Biochemist: The target is a DUF1877 family protein from Hymenobacter: MSITCSLQQIAWPAAEMYVRQPAMLVEVLRAEQEEFIKQWHPRFDSTSWYEAKKARSYDWVVLVKGMLSFSSIAHHLIVHGGQPVGGLEESWQLEGEAQVFHPDEVATLYRALASISLSQADEQFDGDALMVEMFQDFQRFLQEATEVNNALLLFVGP

The starting design is a 69-residue minibinder: PLTERERRALERAREQARDRIDASDPDDDLDDYDPQIRLRREPDGDVLDMRLERRRGGPRPIFIRVYFR

Folding the sequences together gives this model.
Amino acid sequence: MSITCSLQQIAWPAAEMYVRQPAMLVEVLRAEQEEFIKQWHPRFDSTSWYEAKKARSYDWVVLVKGMLSFSSIAHHLIVHGGQPVGGLEESWQLEGEAQVFHPDEVATLYRALASISLSQADEQFDGDALMVEMFQDFQRFLQEATEVNNALLLFVGP
Amino acid sequence: PLTERERRALERAREQARDRIDASDPDDDLDDYDPQIRLRREPDGDVLDMRLERRRGGPRPIFIRVYFR
Repeated sequence: MSITCSLQQIAWPAAEMYVRQPAMLVEVLRAEQEEFIKQWHPRFDSTSWYEAKKARSYDWVVLVKGMLSFSSIAHHLIVHGGQPVGGLEESWQLEGEAQVFHPDEVATLYRALASISLSQADEQFDGDALMVEMFQDFQRFLQEATEVNNALLLFVGP
Repeated sequence: PLTERERRALERAREQARDRIDASDPDDDLDDYDPQIRLRREPDGDVLDMRLERRRGGPRPIFIRVYFR
């Protein structure tokens, strides 16, 4: 089962605002989802689309299982950490779950994963080049977020 | 009461939920979560949405969708 998540770098004050006013995030995310659908076609460059928003789209199950194998700290943080944005009503409207991670949590996550080598990732993912590349991109994404002290907005779809 | 189609969709949702819970916390099971369920009609077919919230802390809620005919 493949489940897509998105991660977006945002400033902490914006993340804090979404926690206090979830309806604002619902409006933003629904608008972005509608925009993505309108632009989609078989040769759509989704990588550039996400990159323009300082965001990434990843396979959620692959990431979580990788973190479970690589670092109990990283796994615990991505599963239990951060702050949820909204409740049931927002989840129904978004068709998924949104949460934000404080820049300190992002930095902790990065530090927990920074030393994981190519060979460790290759072993974990049974040599699947796409999964290994995705994880290495995740490491670089976390590094960038940590260097600028950004928060992360996580959205996990169905 | 649910139709047979809806019951099958619910069972598929429960199966997906067990897989998602195992990824998040292998020691949890479905009984640790309170489900909330919504049935919808879409142009492409019927949909069952399920949101799972853990009763006593733990992983953040899980959202599951099952399409059915």

Structural biologist: All the structures and outcomes we discuss are computed predictions, not measurements.

Biochemist: How does binding shift, if at all, when the binder takes R to L at position 38, P to S at position 59 and F to V at position 63?

Structural biologist: Predicted binding shifts sharply downward. Originally, binder R38 lies against target W92 and hydrogen-bonds to its backbone, binder P59 touches target V79 and H80, and binder F63 covers target S91, W92, E95, G96 and P158. The variant cannot be placed reliably, and it doesn't reveal which edit is responsible.

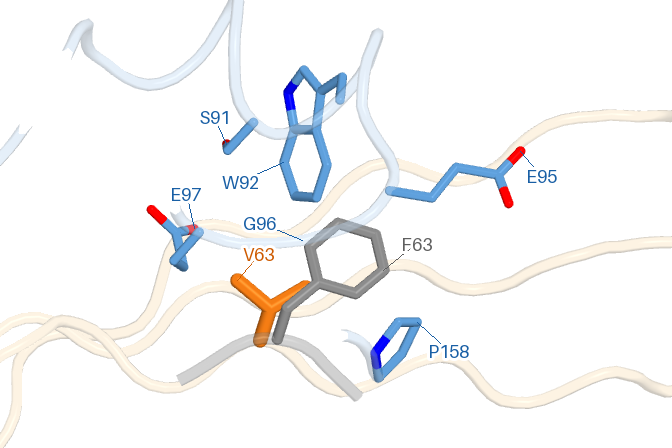
F to V at position 63, with the old side chain gray, the new one orange, and target residues including W92, E95 and P158 blue. These views use one predicted model apiece and draw its polar contacts as dashes; the description keeps to bonds found in a majority of the models.

Biochemist: Which direction does affinity move with just R to I at position 38?

Structural biologist: Far downward, in the prediction. Isoleucine is short and branched, and its side chain cannot replace arginine's hydrogen bond to target W92. That may contribute, but there is no dependable bound structure to inspect.

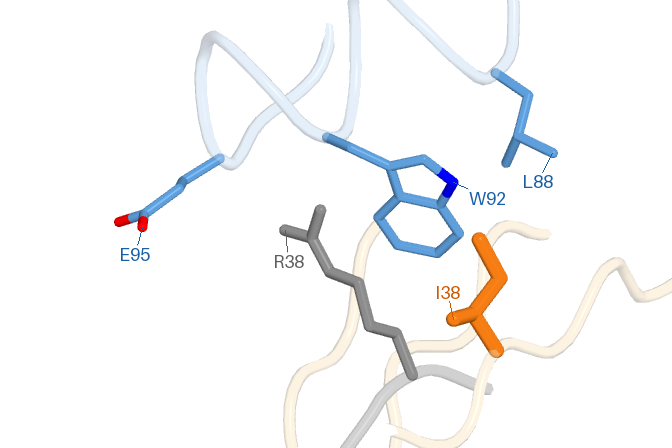
R to I at position 38, beside target L88, W92 and E95.

Biochemist: Does binding rise after R to K at position 51?

Structural biologist: No, it is predicted to fall steeply. Binder R51 rests against target L88 and W92, hydrogen-bonds to target S91 and forms a salt bridge with target E97. With lysine, the binder's placement becomes uncertain, suggesting that positive charge alone cannot stand in for arginine's broad guanidinium group.

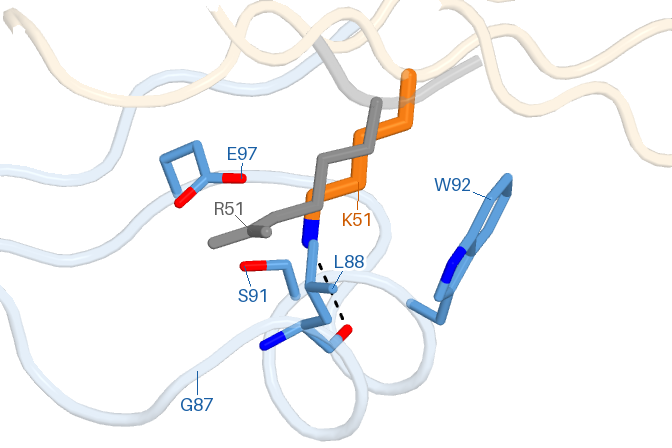
R to K at position 51, among target L88, S91, W92 and E97.

Biochemist: Would you class binding as increased, decreased or unchanged with F to W at position 63?

Structural biologist: Essentially unchanged, as modelled. Tryptophan keeps phenylalanine's contacts and adds a hydrogen bond to target E97. Meanwhile, binder R38 and R51 lose their hydrogen bonds to target W92 and S91, respectively. Gains and losses may cancel, and the starting sequence remains the best design so far.

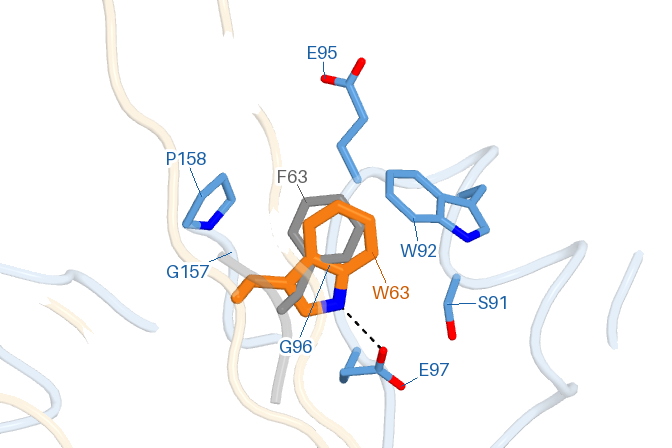
F to W at position 63, with target S91, W92, E97 and P158.

Biochemist: How does binding shift with Q to D at position 36?

Structural biologist: It is predicted to shift downward. Glutamine touches target L88, whereas aspartate meets target W92, whose backbone loses its hydrogen bond from binder R38. A negative charge probably sits poorly beside these hydrophobic side chains.

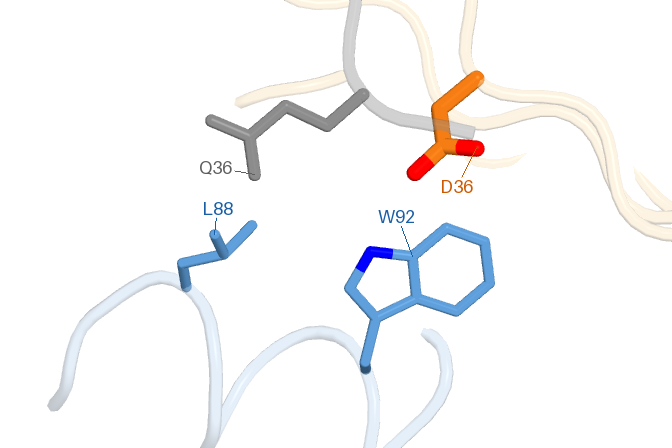
Q to D at position 36, near target L88 and W92.

Biochemist: Which way does affinity go with P to S at position 59 alone?

Structural biologist: Upward, by the prediction, so this becomes the best design so far. Serine only grazes target V79 and H80, where proline rests, and binder R60 gains contact with target V156. A more flexible loop might help, though the contacts don't clearly explain the gain.

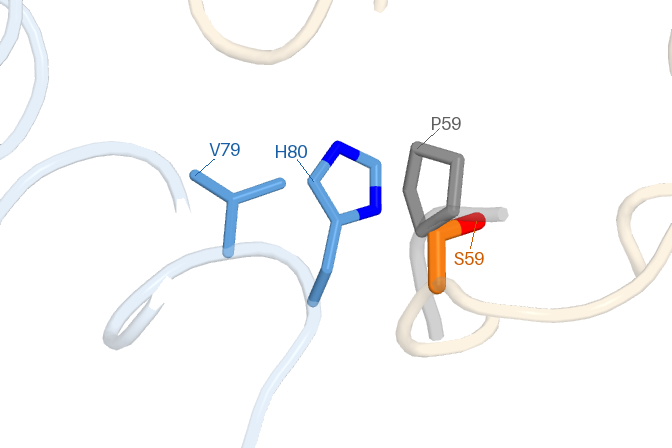
P to S at position 59, beside target V79 and H80.

Biochemist: With binder S59 carried forward, does binding rise after R to H at position 38?

Structural biologist: No, computed binding falls a long way. Histidine still touches target W92 but lacks the hydrogen bond to its backbone, perhaps for want of reach. Binder Q36 also loses contact with target L88.

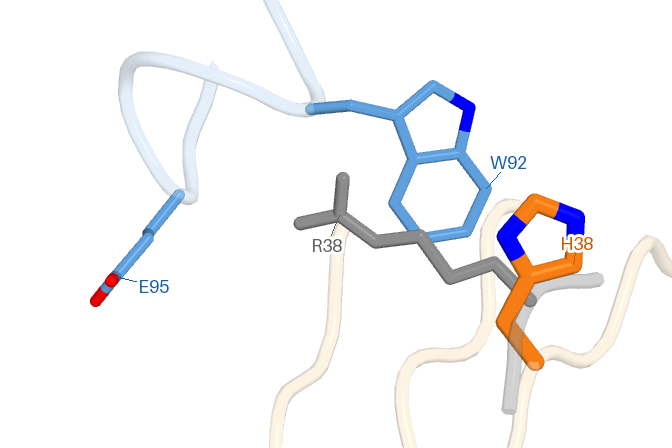
R to H at position 38, with target W92 and E95.

Biochemist: How would you classify binding with R to V at position 38?

Structural biologist: Greatly decreased, in the model. Valine touches target W92 without hydrogen-bonding to it, and binder R40 loses its salt bridge to target E95. A small hydrophobic contact seems a poor substitute for arginine.

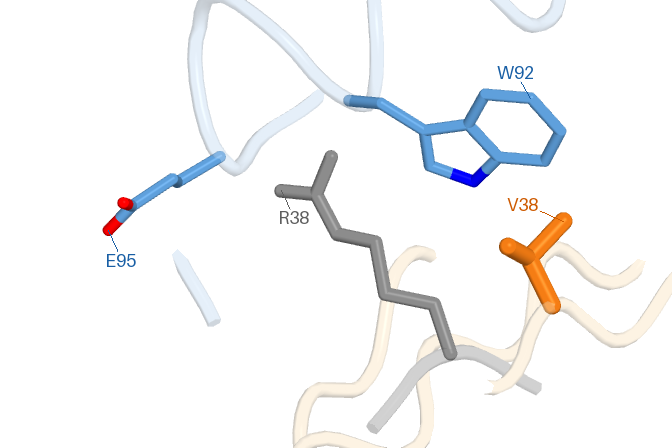
R to V at position 38, beside target W92 and E95.

Biochemist: Is there any shift with R to F at position 38?

Structural biologist: Expected binding shifts strongly downward. Aromatic rings can stack, but this one hardly meets target W92, and binder R51 packs less against target S91 and E97. The rigid ring probably cannot follow arginine's path.

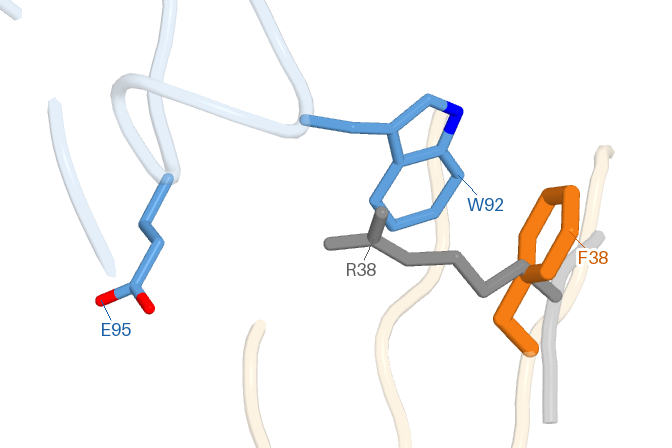
R to F at position 38, near target W92 and E95.

Biochemist: Where does affinity move with R to K at position 38?

Structural biologist: Downward, as predicted, though less than with the earlier replacements here. Lysine keeps the charge and the contact with target W92 but loses the hydrogen bond, and the bridge from binder R40 to target E95 disappears. Its long, flexible chain may soften the loss.

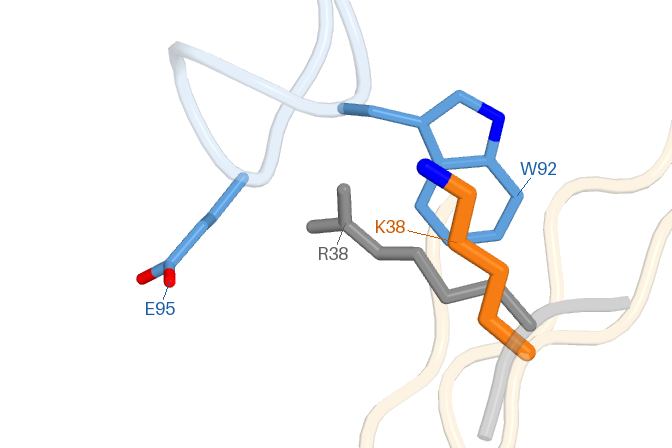
R to K at position 38, alongside target W92 and E95.

Biochemist: Can you determine whether binding rises after P to H at position 26?

Structural biologist: It falls heavily in the prediction. Binder P26 sits in a loop against target L68, and the histidine variant yields no trustworthy docked arrangement. Proline may supply both a hydrophobic contact and the stiffness that shapes this loop.

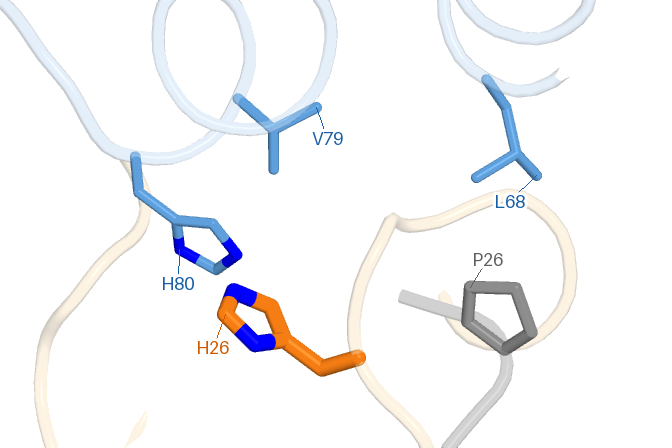
P to H at position 26, overlaid on the earlier design's pose, with target L68, V79 and H80.

Biochemist: Is binding increased, decreased or unchanged by R to M at position 38?

Structural biologist: Decreased, as computed. Methionine lies against target W92 without arginine's hydrogen bond, and binder R40 again loses its bridge to target E95. Like lysine, it costs less than branched or ring-shaped residues. Since methionine is neutral, I infer that length and flexibility matter here.

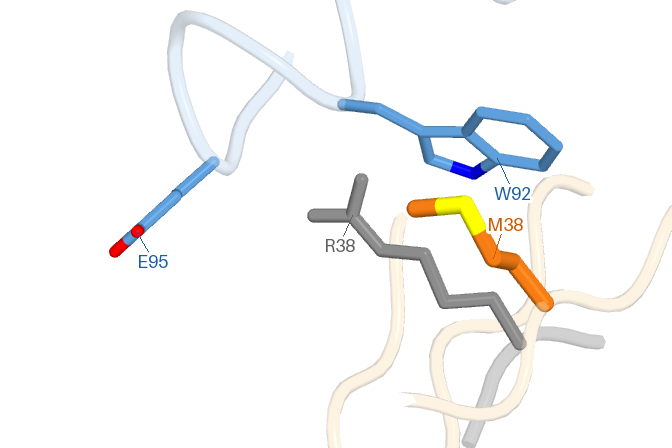
R to M at position 38, next to target W92 and E95.

Biochemist: How does binding shift with A to S at position 23, Q to L at position 36 and R to Y at position 65?

Structural biologist: Modelled binding shifts far downward. Beforehand, binder A23 skims target V61, V64, K65 and H75, binder Q36 touches target L88, and binder R65 meets target P158 and forms a salt bridge with target E95. Tyrosine cannot keep that charge pair, but with simultaneous edits and no reliable complex, the cause stays open.

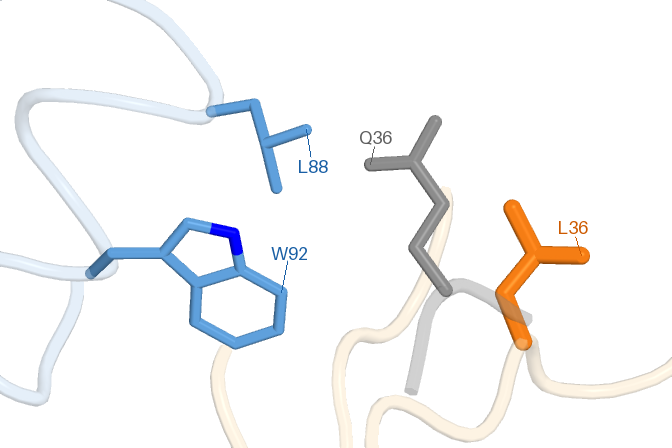
Q to L at position 36, overlaid on the earlier design's pose, with target L88 and W92.

Biochemist: Which direction does affinity take with D to K at position 49?

Structural biologist: Downward, according to the prediction. Aspartate touches target W92, while lysine instead forms a salt bridge with target E95. However, binder R40 loses its own bridge to that glutamate, and binder R38 loses its hydrogen bond to target W92. The new charge pair seems merely to displace an existing one.

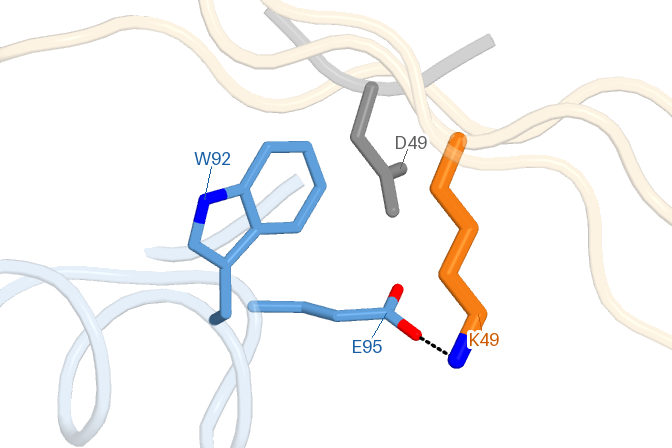
D to K at position 49, with target W92 and E95.

Biochemist: Does binding rise after S to V at position 24?

Structural biologist: Yes, predicted binding rises. In the binder's first helix, valine keeps serine's contact with target V79 and its backbone hydrogen bond to target H75, and also reaches target V64. A nonpolar side chain plausibly suits this valine-rich patch. Binder V24 joins S59 in the best design so far.

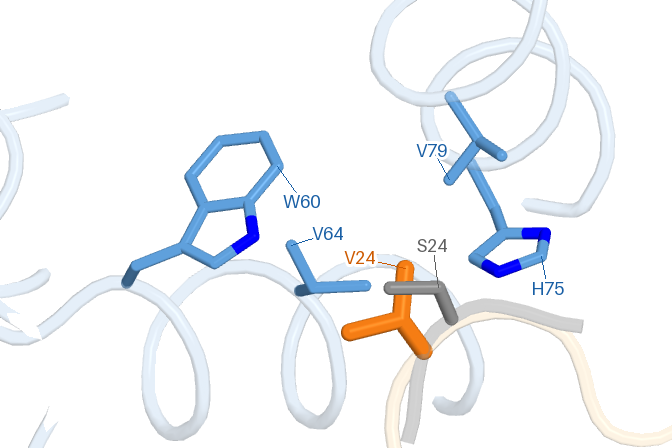
S to V at position 24, among target W60, V64, H75 and V79.

Biochemist: How do you classify binding with R to Y at position 20, R to L at position 51 and P to K at position 61?

Structural biologist: Increased, in the model, and all three edits carry forward. Where binder R20 touches only target I3, tyrosine also reaches target M1, W60 and V61, hydrogen-bonding to the tryptophan. Binder L51 stays against target L88, S91 and W92 but gives up arginine's polar bonds. Binder K61 now supplies the salt bridge to target E97, which proline only touches. It also makes backbone hydrogen bonds involving target G86 and E97, and lies along target G87, L88 and S91.

The binder settles into a different position, with its Q36 hydrogen-bonding to target W92, while its R38 loses that residue's backbone and its R40 loses target E95. Lysine may be taking over part of binder R51's role, but no edit can be credited separately.

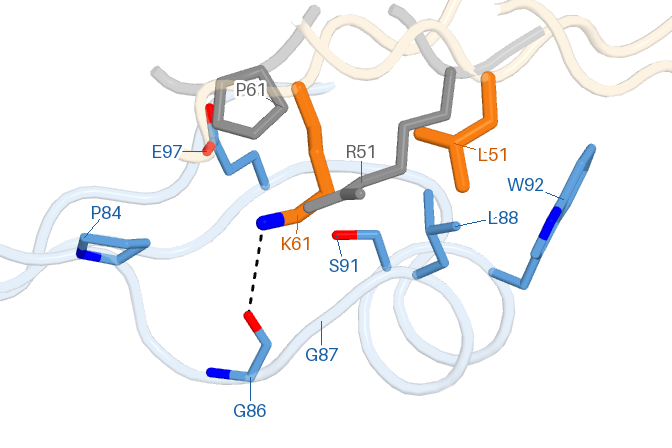
R to L at position 51 and P to K at position 61, with target G86, L88, S91, W92 and E97.

Biochemist: Does binding shift at all with R to E at position 60?

Structural biologist: It doesn't shift appreciably in the prediction. This loop residue exchanges arginine's contact with target V79 for glutamate's hydrogen bond to target H80, apparently an even trade. The best design so far keeps arginine.

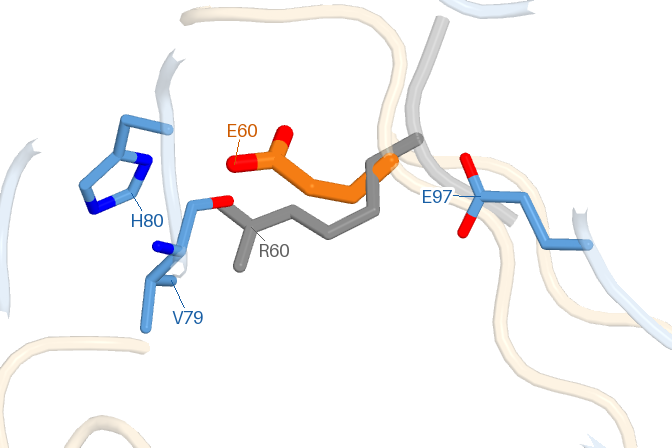
R to E at position 60, near target V79, H80 and E97.

Biochemist: Which way does affinity move with D to N at position 25?

Structural biologist: Computed affinity moves downward. Binder D25 rests on target V79 and hydrogen-bonds to target H80, whereas asparagine scarcely reaches either. Binder V24 also loses contact with target V61 and V64. The carboxylate may be the better partner for that histidine, so aspartate stays.

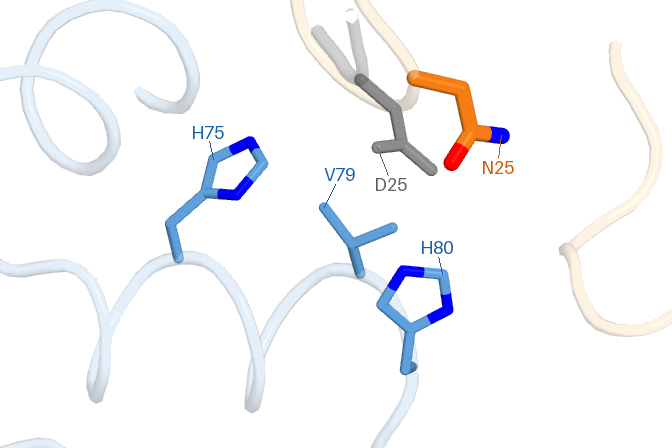
D to N at position 25, beside target H75, V79 and H80.

Biochemist: Which design is best overall?

Structural biologist: The one carrying Y20, V24, L51, S59 and K61, which has a confidently modelled interface and is predicted to bind far better than the start: PLTERERRALERAREQARDYIDAVDPDDDLDDYDPQIRLRREPDGDVLDMLLERRRGGSRKIFIRVYFR

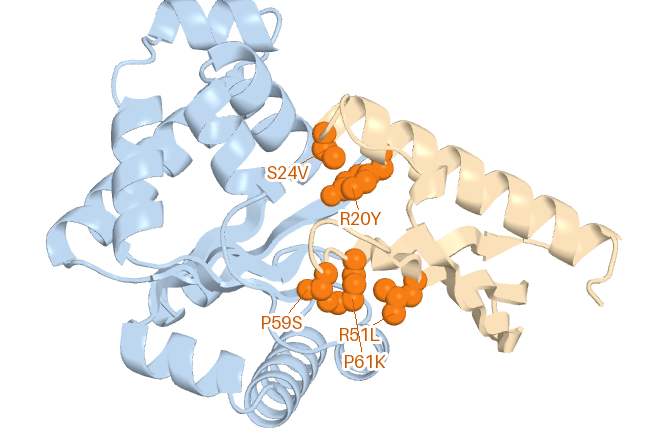
The whole final complex, with the target pale blue, the binder pale orange and side chains that differ from the start as orange spheres.

Biochemist: What does this target want from a binder?

Structural biologist: On the binder's helix, the predictions favor valine at 24 against target V61 and V64, followed by a loop with aspartate at 25 for target H80 and proline at 26 for target L68. They also favor a set tested only together: tyrosine at 20 by target W60, hydrophobic leucine at 51 against target L88 and W92, and positive lysine at 61 for target E97.

Around target W92, they favor glutamine at binder position 36, a large aromatic at 63 and arginine at 38. That arginine beats every replacement tried, although its hydrogen bond cannot be the whole reason, since the best design lacks it. Binder R65 pairs with target E95 but is never varied alone. In the binder's loop, serine is preferred to proline at 59, and 60 tolerates either charge.

The predictions argue against branched or ring-shaped side chains at binder position 38, aspartate at 36, histidine at 26 and lysine at 49. They also warn against assuming that similar residues are interchangeable, as lysine at 51 and asparagine at 25 both show.